Questions and answers on a minibinder for a HEPN domain-containing protein

The target is a HEPN domain-containing protein from Pseudomonadota, and the binder is a minibinder of 93 residues.

Target sequence: MKSNSLDNLVKIGQLKKESFSQDEFNGLVSSGKARLKDAEIDSLSPESRFDLAYNAAHALALAALRKCGYRSTHRYIVFQVLQQTTGLGPEIGRILSKCHDQRNLAEYEGHLEVNDQLLKELLLASKTLLKKVSS

Starting binder sequence: SFESLIEYAEIAVKYAKENGVDNIFREAVEEILEESGDPFALISLLLSFFASVGQEELFEKVLEEQAKELGISVEEVIKKAKEASKEIDKYFN

Backbone model:
Amino acid sequence: MKSNSLDNLVKIGQLKKESFSQDEFNGLVSSGKARLKDAEIDSLSPESRFDLAYNAAHALALAALRKCGYRSTHRYIVFQVLQQTTGLGPEIGRILSKCHDQRNLAEYEGHLEVNDQLLKELLLASKTLLKKVSS
Amino acid sequence: SFESLIEYAEIAVKYAKENGVDNIFREAVEEILEESGDPFALISLLLSFFASVGQEELFEKVLEEQAKELGISVEEVIKKAKEASKEIDKYFN
């Protein structure tokens, strides 16, 4: 009998099982796609582009989790399980977790300083995730 | 015991480093040890982390060893870890 890591997270209260909702999934993907499109606007500040791309990645990661039949409100958990919900390599979850750390620091300290390389990595990870959940 | 859990925490730090979250994980472990002293908060943190990174064998080993040490069922360890999970929610948001 094979253990399922997502079911293990349900056992200890970090995820909840919840049946798939096509309407909710479509909304999450549409929201992520729209934010990612806006994040590509070069004239926006790097901080605005980062926020848009981060929230796009979060919505798309939630969509992947919901398609698997689970729900979570914990942003780290949603990113950490991406290899399990999407089959993408572990680097996607790593980049998004790093971006989550930077976003949390900004909320605590009142400003976000965006590294150009981190923004590029976030955009690429978000685009990869969009392609995966849209297929 | 905390001694056996610290061994698993050291293993978890290795995986947390590979996943870019080792600073937050270290902070959580230190705060639980200093403030709570509740072994089930640390068990919950370890189980959450090992499951999230797909380390099912380590997840099961923590459960089995803690059940044996405490003289209770694996299911009771899970129940108590689930009850303690609210203490660690702040580290996952």

Every structure and every binding result described here is computed, not measured in a laboratory.

Can you please tell me, is the K80R mutant better, worse, or the same as the current lead, the starting design, for binding the target? The substitution is in helix 5 of the binder.

Prediction: The same. Lys80 has no steady contact with the target, and neither does the arginine that replaces it. Both side chains are long and positively charged, so the swap likely changes little. The starting design remains the current lead.

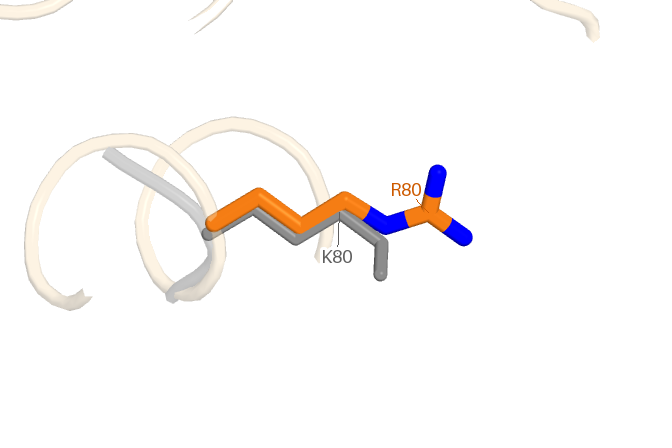
Close-up of K80R, with the old side chain in gray, the new one in orange and the target in blue; no target residue is close enough to be drawn. Only one of the repeated predictions is pictured each time, with dashes for its possible hydrogen bonds; the text counts only contacts that most of the models share.

Is G20D + S48Q + E56D an upgrade over the current lead for binding? Position 20 is in the loop after helix 1, position 48 in helix 3 and position 56 in helix 4.

Prediction: No, it's a sideways move. Gly20 sits near the target's Arg94 and Asp101 without real packing, while Asp20 forms a salt bridge with Arg94. Ser48 hydrogen-bonds to the target's Gln14; Gln48 still packs there but bonds to Gln80 instead. Glu56 bonds to Ser5, side chain and backbone, and packs on Ser3; Asp56 bonds to Ser5 and Asn8. The binder also shifts in its modelled position, losing Val21's packing on Tyr76 and a backbone bond from Glu18 to Arg94. Gains and losses may roughly cancel. The starting design stays in the lead.

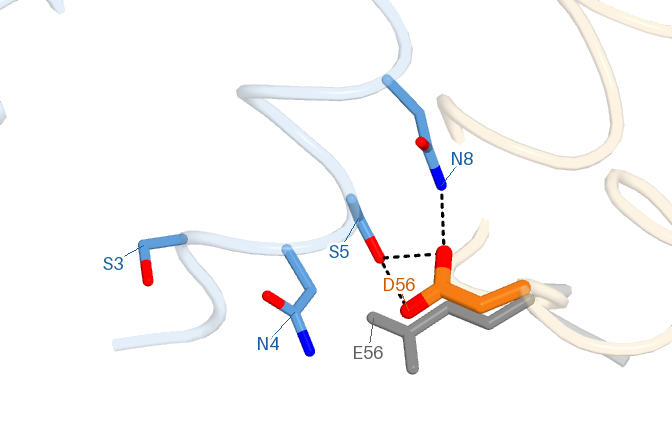
Close-up of E56D, with target residues Ser3, Asn4, Ser5 and Asn8.

Does binding survive F59Y intact? This substitution is in helix 4 of the binder.

Prediction: Yes, intact. Phe59 packs on the target's Asn8 and Ile12. Tyr59 keeps the contact with Asn8 and adds a hydrogen bond to that residue's backbone, but no longer packs on Ile12. In helix 5, Phe92 loses one backbone bond, to Arg75. Tyrosine keeps the aromatic ring and adds a polar hydroxyl, which probably explains why one contact is traded for another. The lead does not change.

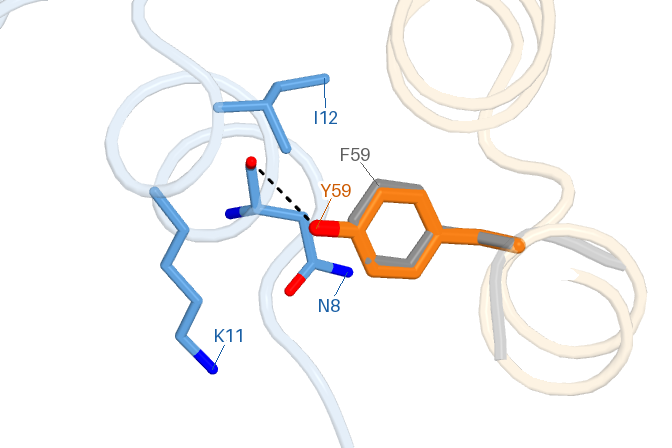
Close-up of F59Y, with target residues Asn8, Lys11 and Ile12.

Say whether I78L + K82N + N93V raises binding. Positions 78 and 82 are in helix 5, and position 93 is the binder's final residue, in the loop after it.

Prediction: It doesn't; it lowers it. Leu78 packs on the target's Lys11 just as Ile78 does. Lys82 packs on Ile12 and Gly13; Asn82 keeps only Ile12, though it adds a hydrogen bond to the backbone of Lys11. Asn93 uses its side chain to bond to His74, and Val93 cannot, because its side chain is purely hydrocarbon. That lost bond may contribute, but the three substitutions are not separated here. The starting design is kept.

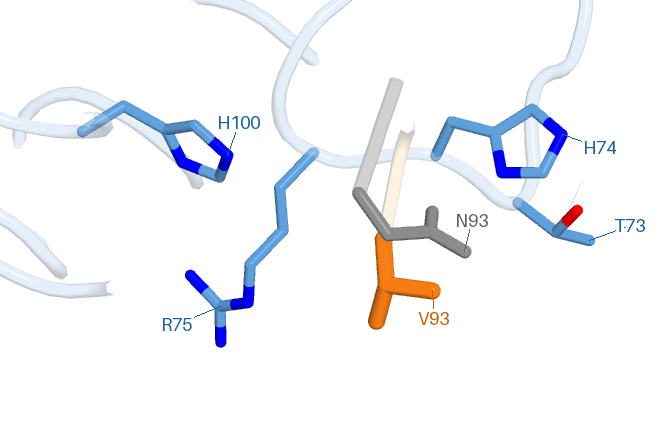
Close-up of N93V, with target residues Thr73, His74, Arg75 and His100.

Would L47I + S48L + A51S be a gain or a loss for binding to the target? All three substitutions are in helix 3.

Prediction: A loss, and a large one. Ile47 packs on the target's Ile12 as Leu47 does, and Ser51 packs on Leu9 as Ala51 does. At position 48, serine's hydrogen bond to Gln14 disappears, and leucine packs on Gln14 and Gln80 instead. Placing a greasy side chain against two polar glutamines is a plausible part of the problem, though the mutant cannot show which substitution matters most. Farther away, Asp89 lets go of His74. The current lead is unchanged.

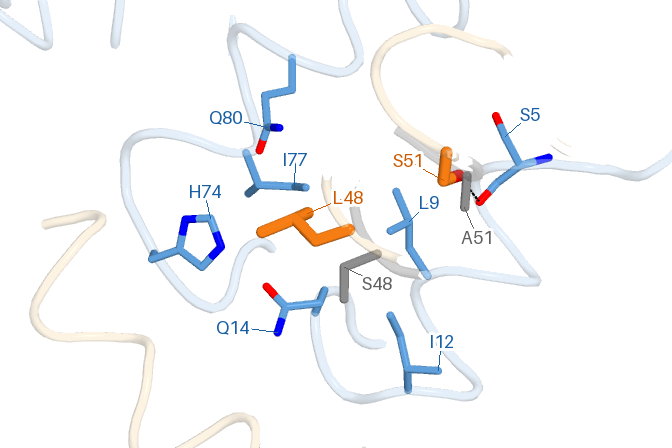
Close-up of S48L and A51S, with target residues Ser5, Leu9, Ile12, Gln14, His74, Ile77 and Gln80.

Assess whether N19D + E56L + I78M damages binding to the target. The positions are in helix 1, helix 4 and helix 5 respectively.

Prediction: It does; binding suffers badly. Asp19 gains a salt bridge with the target's Arg94, where Asn19 was merely nearby, and Met78 reaches Ile12 as well as Lys11. Glu56, however, gives up its hydrogen bonds to Ser5, and Leu56 only packs on Asn4. Leucine has no polar group to replace those bonds, which may outweigh the gains, although the substitutions were made together. The starting design still leads.

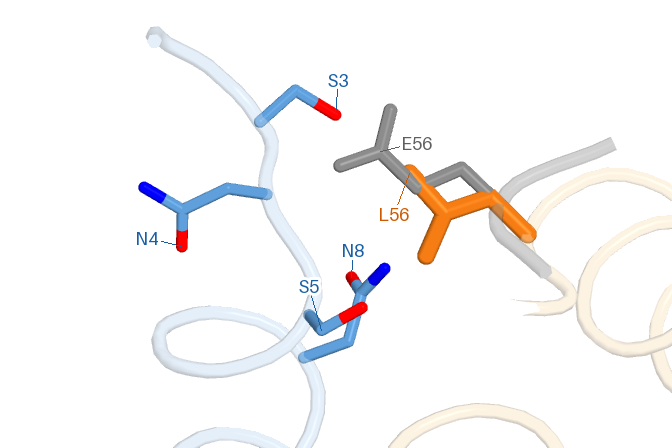
Close-up of E56L, with target residues Ser3, Asn4, Ser5 and Asn8.

Can you please tell me, is the F92D mutant better, worse, or the same as the current lead for binding the target? Position 92 is near the end of helix 5.

Prediction: Worse, by a wide margin. Phe92 packs on the target's His74, Tyr76 and Ile77, while its backbone pairs with the backbones of Arg75 and Tyr76. Asp92 forms several hydrogen bonds, to His100 and to the backbones of Arg75 and Tyr76, yet it loses the packing on Tyr76 and Ile77. Val21 also comes away from Tyr76. A small charged group is a poor substitute for a large greasy one, and here the new polar bonds do not seem to make up for it. The lead stays where it was.

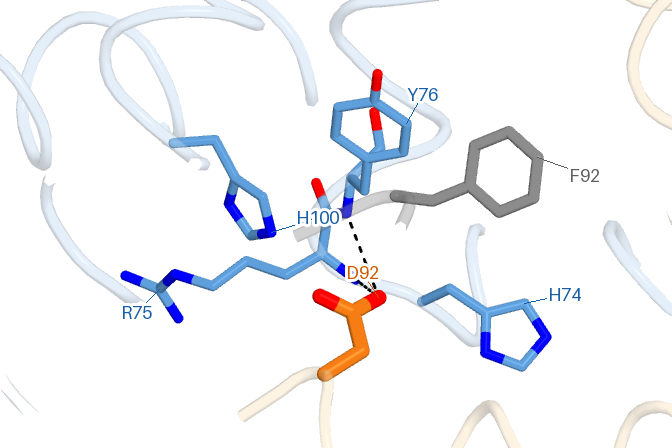
Close-up of F92D, with the old binder laid onto the new pose and target residues His74, Arg75, Tyr76 and His100.

Is S48T + F59Y + F92L an upgrade over the current lead for binding? The substitutions are in helices 3, 4 and 5.

Prediction: Yes, it's an upgrade. Thr48 loses serine's hydrogen bond to the target's Gln14 but packs on both Gln14 and Ile77. Tyr59 again bonds to the backbone of Asn8. Leu92 still packs on His74 and Tyr76 and keeps its backbone pairing with Tyr76, though it drops Ile77 and the pairing with Arg75. All three new side chains can make greasy contact, which may suit these places, but the credit cannot be divided among them. This mutant becomes the current lead, so Thr48, Tyr59 and Leu92 are carried forward.

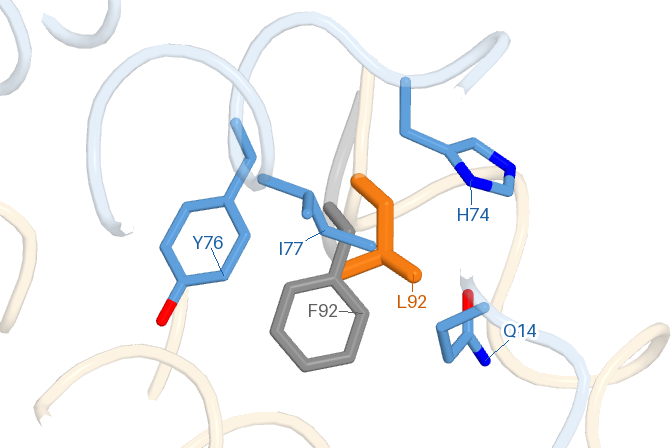
Close-up of F92L, with target residues Gln14, His74, Tyr76 and Ile77.

Does binding survive V21S + I24L + V53I intact? Positions 21 and 24 are in helix 2, and position 53 is in helix 3.

Prediction: Yes, intact. Val21 packs on the target's Tyr76 and Ser97, whereas Ser21 is only loosely placed near them. Leu24 packs on Asp101 just as Ile24 does. Position 53 stays at the margin, near Gln80 and Gln84, with either residue. Leucine and isoleucine are alike in size and greasiness, which fits the unchanged contact at position 24. The lead keeps Val21, Ile24 and Val53.

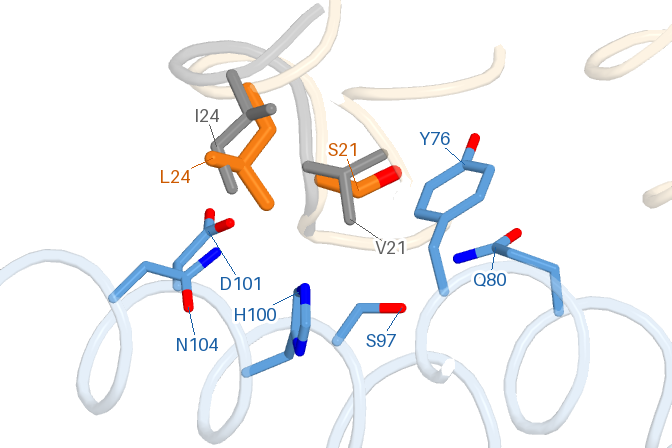
Close-up of V21S and I24L, with target residues Tyr76, Gln80, Ser97, His100, Asp101 and Asn104.

Say whether V29Y raises binding. Position 29 is in helix 2.

Prediction: It does. Neither Val29 nor Tyr29 has a steady contact with the target, so any benefit is indirect, and the contacts do not explain it. Elsewhere, Leu92 regains its backbone pairing with the target's Arg75 and packs on Ile77 while leaving Tyr76, and Ile24 loses its packing on Asp101. The mutant becomes the current lead, and Tyr29 is carried forward with Thr48, Tyr59 and Leu92.

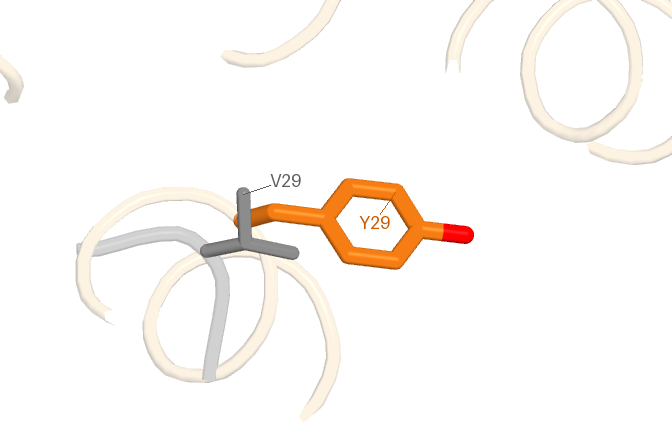
Close-up of V29Y; no target residue is close enough to be drawn.

Would E56Y + Y59W + I88N be a gain or a loss for binding to the target? Positions 56 and 59 are in helix 4, and position 88 is in helix 5.

Prediction: A loss, and a large one. In the current lead, Glu56 hydrogen-bonds to the target's Ser5, side chain and backbone, and Tyr59 bonds to the backbone of Asn8 while packing on Asn8 and Ile12. Tyr56 makes only loose contact near Asn8, and Trp59 packs on Asn8 alone. Position 88 is marginal with either residue. Losing glutamate's negative charge beside Ser5 may hurt, but the mutant does not isolate it. The lead is unchanged.

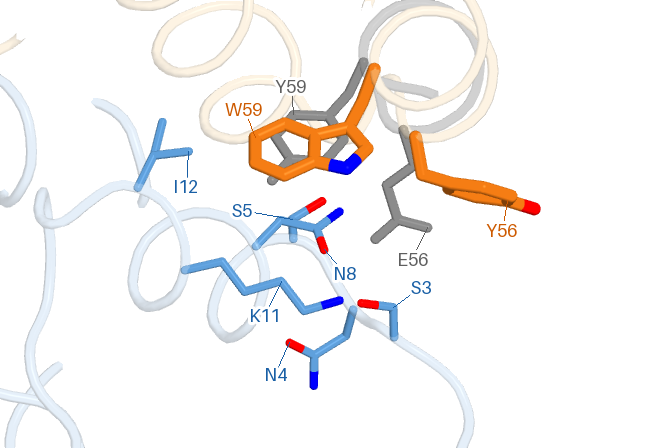
Close-up of E56Y and Y59W, with target residues Ser3, Asn4, Ser5, Asn8, Lys11 and Ile12.

Assess whether A51V damages binding to the target. This substitution is in helix 3.

Prediction: It does; binding suffers greatly. Ala51 packs on the target's Leu9, and its backbone hydrogen-bonds to Ser5 and Gln84. Val51 packs on more residues, Ser5, Asn8 and Leu9, but both backbone bonds vanish. So does Tyr59's bond to the backbone of Asn8. Valine is bulkier than alanine, and the likely inference is that this spot has too little room for it. The lead keeps Ala51.

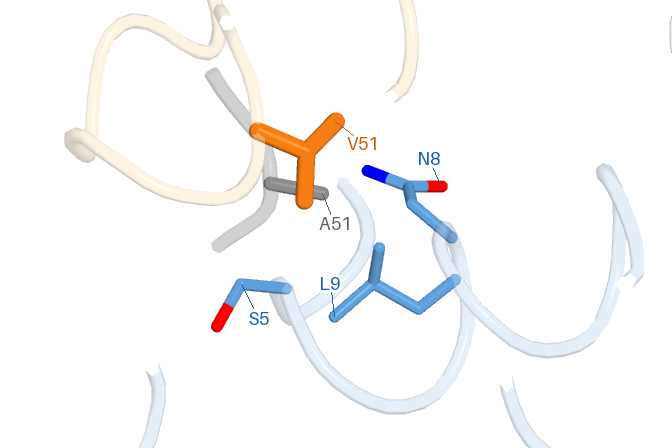
Close-up of A51V, with target residues Ser5, Asn8 and Leu9.

Can you please tell me, is the E60P mutant better, worse, or the same as the current lead for binding the target? Position 60 is in helix 4.

Prediction: The same. Glu60 lies close to the target's Ser3 without a firm contact, and Pro60 has no steady contact at all. Nearby, Glu56 loses its bond to the backbone of Ser5, and Tyr59 stops packing on Ile12. With so little contact at position 60 to begin with, there is probably little to lose there. The current lead is retained.

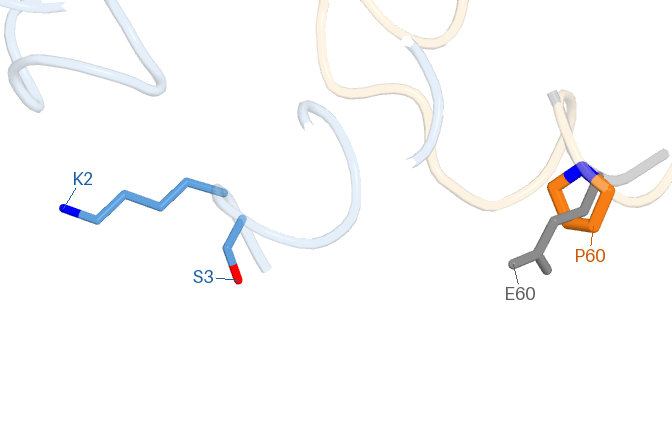
Close-up of E60P, with target residues Lys2 and Ser3.

Is E18Q + V21A + I78F an upgrade over the current lead for binding? The positions are in helices 1, 2 and 5.

Prediction: No, it's a downgrade. Gln18 gains a backbone hydrogen bond to the target's Arg94, Ala21 still packs on Tyr76, and Phe78 packs on Ile12 as well as Lys11. Tyr59, on the other hand, loses Ile12. The listed contacts look no poorer overall, so they do not explain the result, and no single substitution can be blamed. The lead stands.

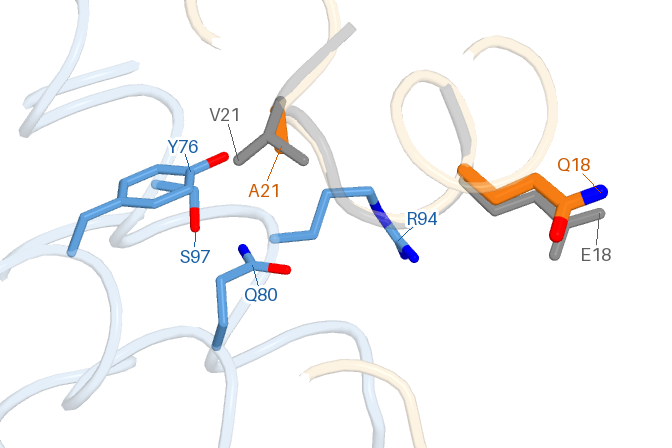
Close-up of V21A and E18Q, with target residues Tyr76, Gln80, Arg94 and Ser97.

Does binding survive I78L intact? Here the helix 5 substitution is made alone.

Prediction: Yes, intact. Ile78 packs on the target's Lys11, and so does Leu78. The one listed loss is Tyr59's packing on Ile12. The two side chains are equally greasy and equal in size, which probably accounts for the even result. The lead keeps Ile78.

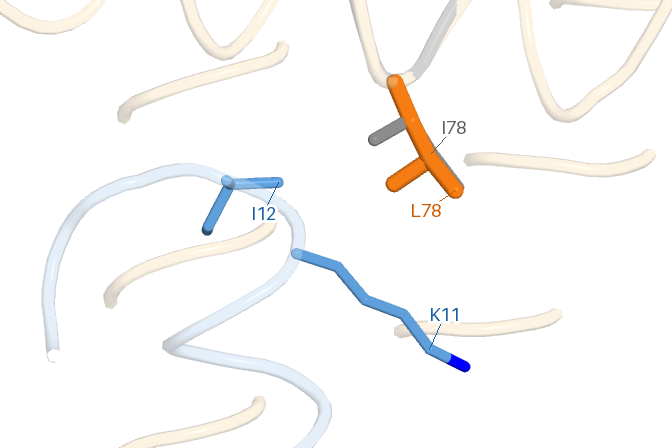
Close-up of I78L, with target residues Lys11 and Ile12.

Say whether G20I + E56Q + Y59L raises binding. Position 20 is in the loop after helix 1, and positions 56 and 59 are in helix 4.

Prediction: It doesn't; it lowers it sharply. Ile20 packs on the target's Gln80, where Gly20 only sat near Arg94, Ser97 and Lys98. Gln56 bonds to Asn8 but loses both of glutamate's bonds to Ser5. Leu59 packs on Asn8, without tyrosine's bond to the Asn8 backbone or its packing on Ile12. Leucine lacks a hydroxyl, which accounts for the missing bond, but the share of each substitution in the loss is unknown. The lead is kept.

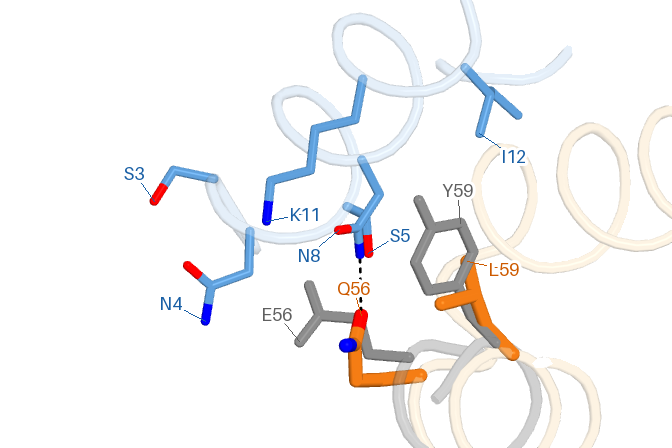
Close-up of E56Q and Y59L, with target residues Ser3, Asn4, Ser5, Asn8, Lys11 and Ile12.

Would E56Y + Y59K + E60A be a gain or a loss for binding to the target? All three substitutions are in helix 4.

Prediction: A loss, and a large one. The model finds no reliable placement for this mutant on the target, so its new contacts cannot be read. What is at stake is clearer: Glu56's bonds to Ser5, and Tyr59's bond to the backbone of Asn8 with its packing on Asn8 and Ile12. Exchanging an aromatic ring for a charged lysine may be part of the trouble, but the substitutions are not separated. The current lead is not replaced.

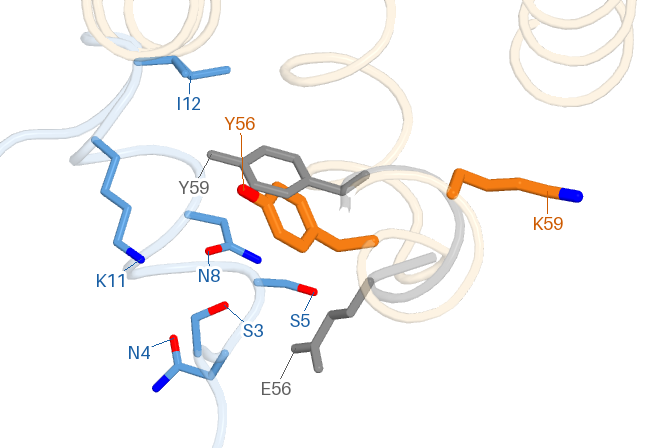
Close-up of E56Y and Y59K, with the mutant laid onto the earlier design's pose and target residues Ser3, Asn4, Ser5, Asn8, Lys11 and Ile12.

Which design comes out on top? It is the V29Y mutant, which differs from the start by V29Y + S48T + F59Y + F92L and is predicted to bind far better than the starting design.

Final binder sequence: SFESLIEYAEIAVKYAKENGVDNIFREAYEEILEESGDPFALISLLLTFFASVGQEELYEKVLEEQAKELGISVEEVIKKAKEASKEIDKYLN

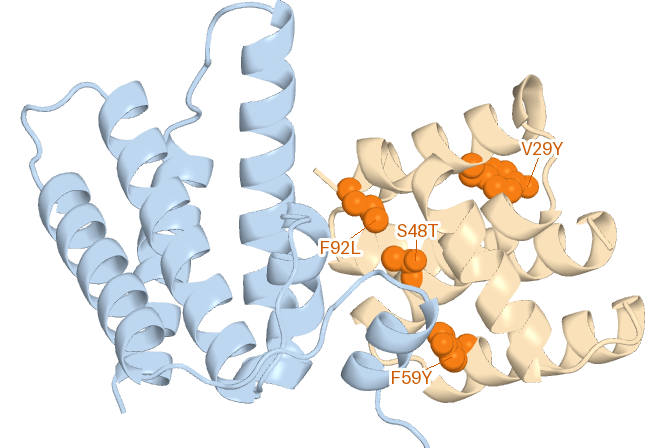
The whole final complex, with the target in pale blue, the binder in pale orange and the side chains that differ from the start as orange spheres.

What does this target want from a binder? The predictions favor a small residue at position 51, where alanine packs on Leu9 and its backbone reaches Ser5 and Gln84; valine alone is costly there. They favor a greasy residue at position 92, against His74 and Ile77: aspartate alone is very harmful, while leucine belongs to an improved mutant.

At position 56, glutamate is the safest choice for bonding to Ser5. Aspartate appears in a mutant that holds even, while leucine, tyrosine and glutamine appear only in much weaker ones, always with other substitutions. At position 59, phenylalanine and tyrosine rank alike when swapped alone in the starting design; tryptophan, leucine and lysine occur only in poor combinations. At position 78, isoleucine and leucine serve equally well against Lys11.

Position 48 accepts threonine, and glutamine in an even-ranked mutant, but leucine there is suspect. Lys82 and Asn93 are best left alone, since changing both accompanies a loss that I78L by itself does not reproduce. Positions 60 and 80 matter little in the versions tried. Tyrosine at position 29 helps without touching the target, a reminder that contacts do not tell the whole story. Above all, avoid extra bulk at position 51 and a negative charge at position 92.